# Changing a nanobody against an Aeromonas HipA-like protein

The target was the HipA-like kinase domain-containing protein from Aeromonas.

Target sequence: MQDIQPKLLTVEPVPYHVTRIIEVMREGSTGARLCECHDGQLYVVKTLDEVTPRQLIAEWVCSHLAQAFGLMTPECRLVEGIPELMKLQGGHSFWDDDTVGFASRFHGNTMAVNMAMARATPSQLKTDILVFDVWIKNGDRTLSDLGGNVNLLFDTASAPPFVVFDHNLALLPEEEDIKIRSNHVFSGDNAGISLNDIATQDEYIERMVQAMSQLPQVIAAIPPHWREEANNQLGGGDIIDDVVMPLLGRFENHFWRWIEL

Starting nanobody (VHH), numbered sequentially along the chain: EVKLVESGGGLVQPGGSLRLSCAASGFKFILHRMGWYRQTPGKQRDLVADILTELRTKYGDSVKGRFTISRDNTKNTVYLQMNSLKPEDTAVYYCAAKRVLREEPDYWGQGTQVTVSS

The predicted pose of the binder on its target:
Amino acid sequence: MQDIQPKLLTVEPVPYHVTRIIEVMREGSTGARLCECHDGQLYVVKTLDEVTPRQLIAEWVCSHLAQAFGLMTPECRLVEGIPELMKLQGGHSFWDDDTVGFASRFHGNTMAVNMAMARATPSQLKTDILVFDVWIKNGDRTLSDLGGNVNLLFDTASAPPFVVFDHNLALLPEEEDIKIRSNHVFSGDNAGISLNDIATQDEYIERMVQAMSQLPQVIAAIPPHWREEANNQLGGGDIIDDVVMPLLGRFENHFWRWIEL
Amino acid sequence: EVKLVESGGGLVQPGGSLRLSCAASGFKFILHRMGWYRQTPGKQRDLVADILTELRTKYGDSVKGRFTISRDNTKNTVYLQMNSLKPEDTAVYYCAAKRVLREEPDYWGQGTQVTVSS
């Protein structure tokens, strides 16, 4: 059994300031924007103009969970200043200037994973990503015969070179674990890794517990406006306490049932 | 080989506070939901509180808002901060470890007496 050392998080609660909007990204379904921030670096930015408050919370929480779980992810940040820049450039925003966005670090030397690359992914990494996606209820990592958006990047500068991103459709309690598995890009690809093995399950449970233990700082950094708006749309209760935490807590009980089919 | 060692019990006046500690060894601590149970003579052990992570806790109804459970995985230790103690809190307090996916605790400590009396 390999030692599991999930990555320790560094959560930056202070938003970076966007200094320039470069373009709208064409490769995504959400219309995210490529932006430069005050650090001179490029980010893919999502705001309430493109996605819901719940989806921003999912991006923030799941990007950090992926990192803590031991997957390669782009660095993520909170950002501000986009509504002001849009007004100056002749655009418009439906939200107040105080609205904080989600940003993930852009790396220009990446490419979307195609079927041949997906097939070549190491078996342990395929299994890790499948288990993670079922855990966070991410049903949006799929690939068809005609291609698609698998929400994986190949980055030769990364080790391993497969980078997970785009978790805005995760954390949906209505999604069935069996459906997530069956539609997953790595569905049925268990090359010698048995999820029925108790030691394998214990290893994943330990990774999940360690990731969850780092979650308080991630939750504390959620912009209050995102959480308040998500709670309003929920119609009572709290999105974190009543939806996200029970969903993630499934690993304590009957989580592994989805592998029995 | 498995050890759960409680400490911090004692006699305290109503409205007072105590902090219980339980040092664990001999099992994979991070895979266990750690908890405190209490028992009065002639009654079954009742769950007081348990914890897997800071955000994954349960409390018995009679102690919500007064007791706080916490754990330190680097020291393999679980704590119970007991505030606003009442005579009804008088009991033997047991540390317990329940492996994730199990219904009942696997391991129990010897217990520590907490007495709330003027």

Every structure and every effect on binding described here was predicted by computation, not measured.

1. R102S, in the nanobody's CDR3, gave a predicted gain in binding over the starting design. Neither the arginine nor the serine kept a lasting contact with the target, so the contacts do not explain why a small, uncharged side chain was preferred. The change was carried forward, and this variant became the reference, the design to beat.

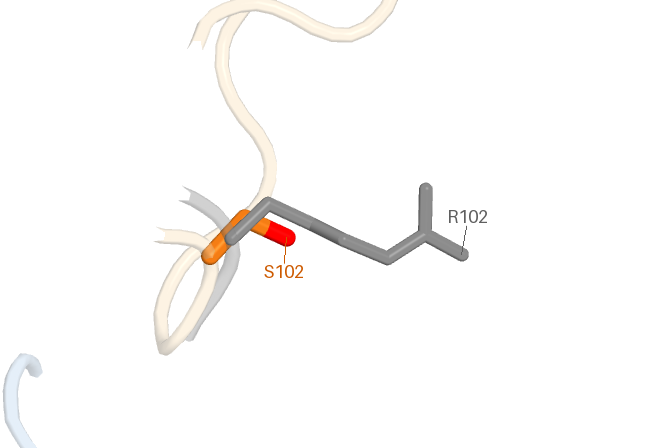
R102S, with the old side chain in gray and the new one in orange; target residues are blue in close-ups, but none is near enough to appear here. Each close-up shows one of several predicted models, with close polar atoms joined by dashes; the text counts only contacts that most of the models share.

2. L55W, in CDR2, was predicted to impair binding severely. The leucine had rested against the target's P216 and M245, and the tryptophan kept those contacts while reaching L215 and I219. Elsewhere, nanobody L101 gained contact with target I205, but nanobody K28 lost its salt bridge to target D3. Fitting the bulky ring may have shifted the rest of the interface, at a cost the added packing could not repay. L55 stayed.

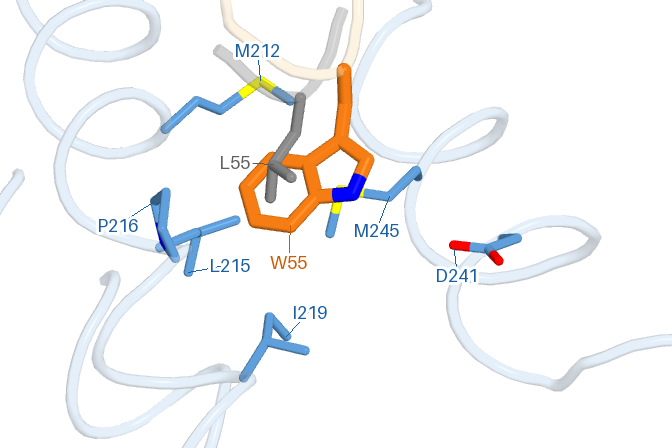
L55W among target residues L215, P216, I219 and M245.

3. With T53Q, also in CDR2, predicted affinity decreased sharply. The threonine had lain against M212 and S213 on a target helix. Glutamine still touched M212 and formed a hydrogen bond to its backbone, but it gave up S213, and nanobody L31 lost contact with target D202. A short side chain probably sits better this close to the helix, even without the hydrogen bond. The change was dropped.

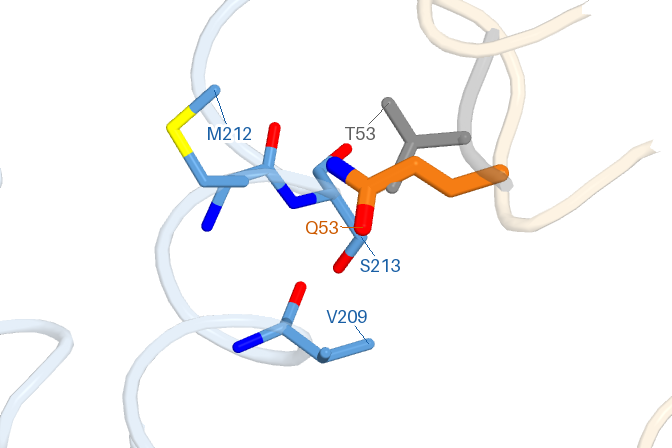
T53Q beside target residues V209, M212 and S213.

4. The CDR2 change L52N brought a large predicted loss. In the reference, the leucine nestled against the target's V209, F251 and E252, a mostly hydrophobic patch. The variant could not be placed reliably on the target, so its contacts are unknown. A likely reason for the loss is that a polar amide gives up favorable contacts with water when buried against valine and phenylalanine. The leucine was retained.

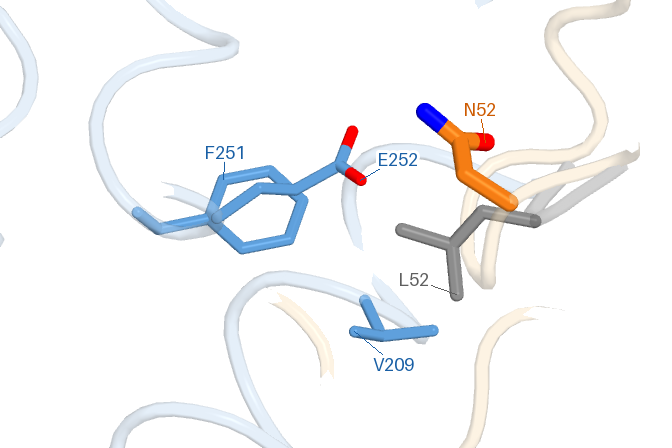
L52N laid onto the reference pose, with target residues V209, F251 and E252.

5. R33K, in CDR1, was predicted to be deleterious. Both arginine and lysine formed a salt bridge with the target's E252, so the contacts alone do not account for the difference. Arginine's broad, flat guanidinium group may meet the carboxylate with better geometry than lysine's amine does. The reference kept R33.

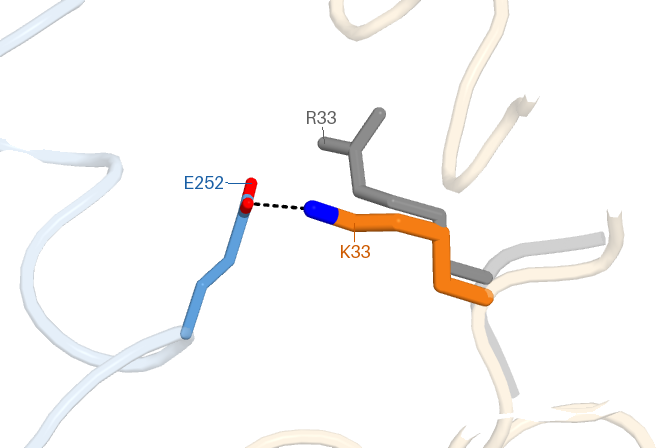
R33K next to target residue E252.

6. This step paired E54N in CDR2 with R99I in CDR3, and was predicted to diminish binding greatly. In the reference, nanobody E54 leaned on target P216, while nanobody R99 formed a salt bridge with target D202. No dependable binding arrangement emerged for the variant. Isoleucine cannot make that salt bridge, which is a plausible cause, but neither change was tried alone. Both were discarded.

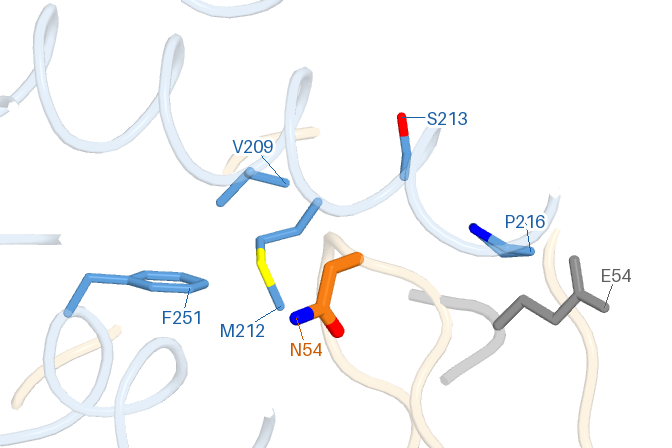
E54N superimposed on the reference pose, with target residues including M212, S213 and P216.

7. A large predicted loss followed L31W in CDR1. The leucine had fitted against the target's D202, I205 and E206, along one face of a helix. With tryptophan, the nanobody's position on the target became uncertain. The much larger ring may simply have lacked room there, and the reference stood.

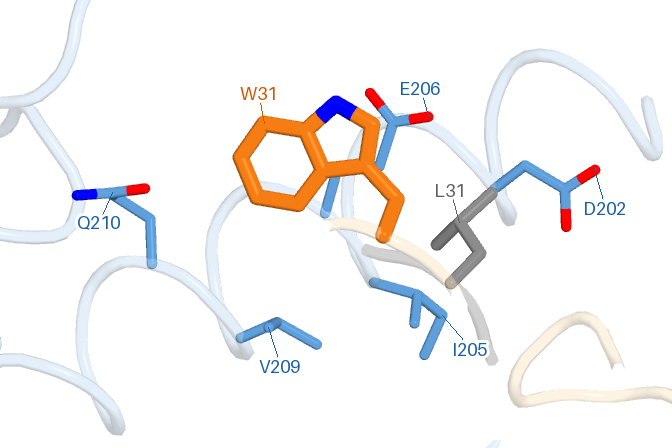
L31W with target residues D202, I205, E206, V209 and Q210.

8. R99K and L101G, made together in CDR3, were predicted to improve binding. The lysine preserved the arginine's salt bridge to target D202. The glycine preserved the backbone-to-backbone hydrogen bond with target E252, while shedding the leucine's packing against target E252, N253 and H254. This suggests that the backbone mattered more than the side chain at position 101, and glycine's flexibility may have helped the loop settle. The gain cannot be assigned to either change alone, and both entered the new reference.

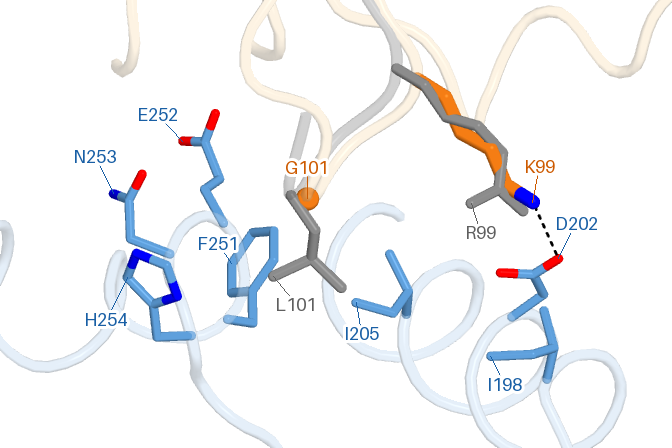
R99K and L101G with target residues including D202, E252, N253 and H254.

9. E54Y, in CDR2, was predicted to be strongly deleterious. The glutamate had packed against the target's P216, whereas the tyrosine only grazed it. Nanobody R56 also lost its hydrogen bond to the backbone of target M245. Aromatic rings often stack well on proline, but this one apparently did not, and it may have disturbed the surrounding loop. E54 remained.

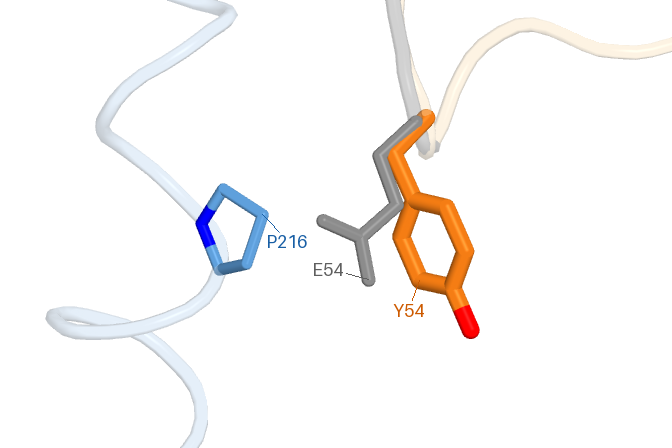
E54Y near target residue P216.

10. Predicted affinity decreased steeply with L52Y in CDR2. The change replaced the leucine that contacted target V209, F251 and E252, and the resulting complex was too uncertain for new contacts to be read. Tyrosine may have been too large for the site. Taken with L52N, the result suggests that both size and hydrophobic character mattered here. The reference was unchanged.

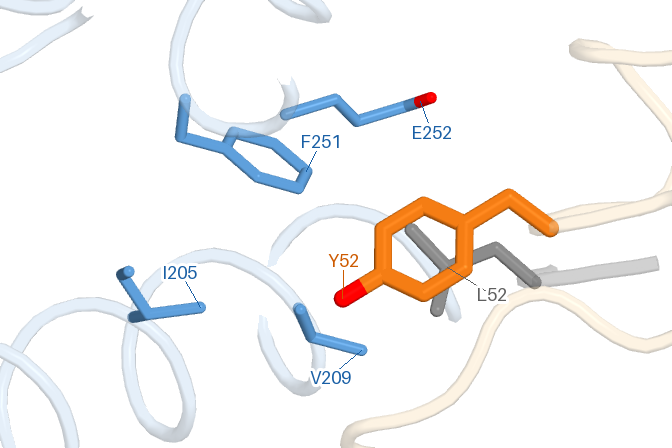
L52Y overlaid on the reference pose, with target residues I205, V209, F251 and E252.

11. Combining L31I in CDR1 with L52V in CDR2 produced a large predicted loss. The isoleucine touched the same target residues as before, D202, I205 and E206. The shorter valine held on to target F251 and E252 but no longer reached V209. Nearby, nanobody T53 lost its contacts with target M212 and S213, and nanobody R56 lost its hydrogen bond to the backbone of target M245. The pattern suggests that CDR2 had loosened, although either change could have contributed. Conservative as they looked, neither was kept.

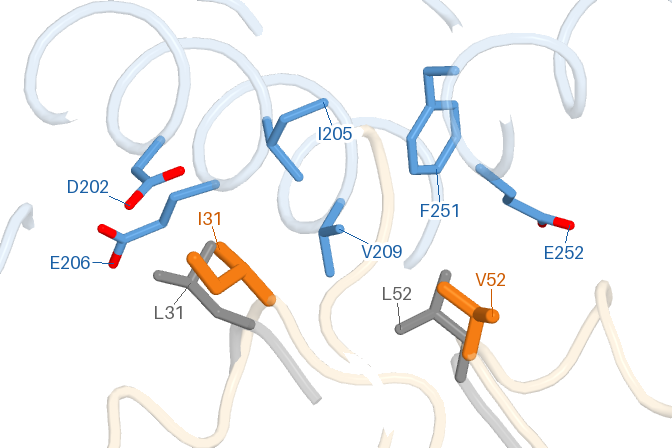
L31I and L52V with target residues D202, I205, E206, V209, F251 and E252.

12. L55M, in CDR2, was predicted to be about neutral. The leucine in the current reference touched target L215, P216 and M245, and methionine traded L215 for I219 while keeping the others. A flexible side chain of similar size seems to suit this hydrophobic patch much as leucine does, unlike the rigid tryptophan of step 2. With no clear gain, L55 stayed.

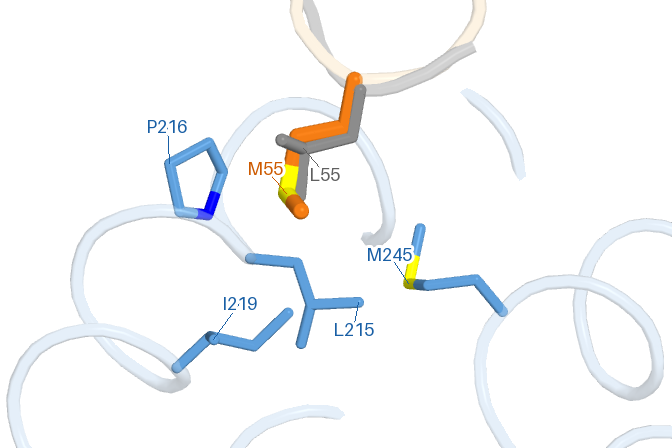
L55M beside target residues L215, P216, I219 and M245.

13. L31V in CDR1 and K99I in CDR3 were together predicted to impair binding heavily. The modelling gave no trustworthy placement for this variant. Valine shortened the side chain that had lain along target D202, I205 and E206, and isoleucine removed the charge that had paired with D202. As in step 6, isoleucine at position 99 accompanied a large loss, but again a second change obscured its share. Both changes were set aside.

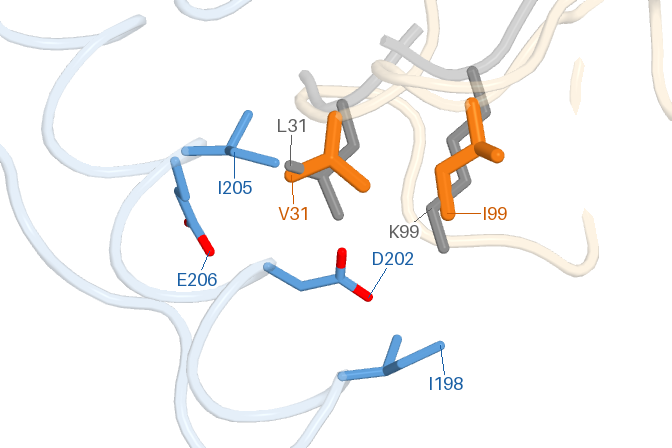
L31V and K99I with target residues I198, D202, I205 and E206.

14. R56L, in CDR2, was predicted to boost binding. The arginine had touched target M212 and G249, donated a hydrogen bond to the backbone of M245 and formed a salt bridge with E252. Leucine gave up the polar interactions and settled against target M212, M245 and F251. These nonpolar side chains probably favor a hydrophobic partner, which avoids the cost of stripping water from a charged group. Target E252 also still had a salt bridge with nanobody R33. The change was adopted.

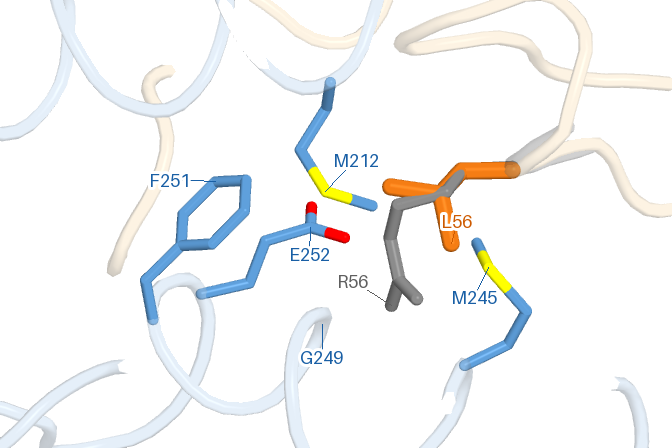
R56L among target residues M212, M245, G249, F251 and E252.

The best design overall carried R56L, R99K, L101G and R102S. It showed a large predicted gain over the starting nanobody, and its interface was modelled with confidence.

Final sequence: EVKLVESGGGLVQPGGSLRLSCAASGFKFILHRMGWYRQTPGKQRDLVADILTELLTKYGDSVKGRFTISRDNTKNTVYLQMNSLKPEDTAVYYCAAKKVGSEEPDYWGQGTQVTVSS

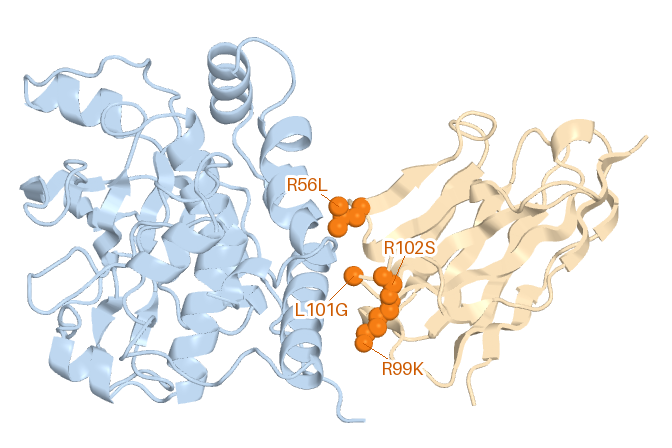
The whole final complex, with the target in pale blue, the nanobody in pale orange and the side chains that differ from the start as orange spheres.

For this target, the predictions favor medium-sized hydrophobic side chains against its helices and neighboring loop. In CDR2, that means L52 on target V209 and F251, leucine or methionine at 55 on target P216 and M245, and L56 on target M212, M245 and F251. Between them, compact T53 was preferred to glutamine, and E54 to tyrosine. The nanobody's I30, L31 and V100 extend the packing along the target helix from D202 to Q210, though I30 and V100 were never varied.

Around this packing, the modelled interface pairs positive side chains with the target's acids. It favors arginine over lysine at nanobody position 33 for target E252, and accommodates lysine or arginine at 99 for target D202. Nanobody K28, also never varied, pairs with target D3 and E206. In CDR3, glycine suffices at 101 for the backbone hydrogen bond to target E252, and serine is favored over arginine at 102.

The predictions argue against large aromatic residues at nanobody positions 31, 52, 54 and 55, and against a polar side chain at 52. On the weaker evidence of paired changes, they also discourage swapping the leucines at 31 and 52 for beta-branched residues, or removing the positive charge at 99.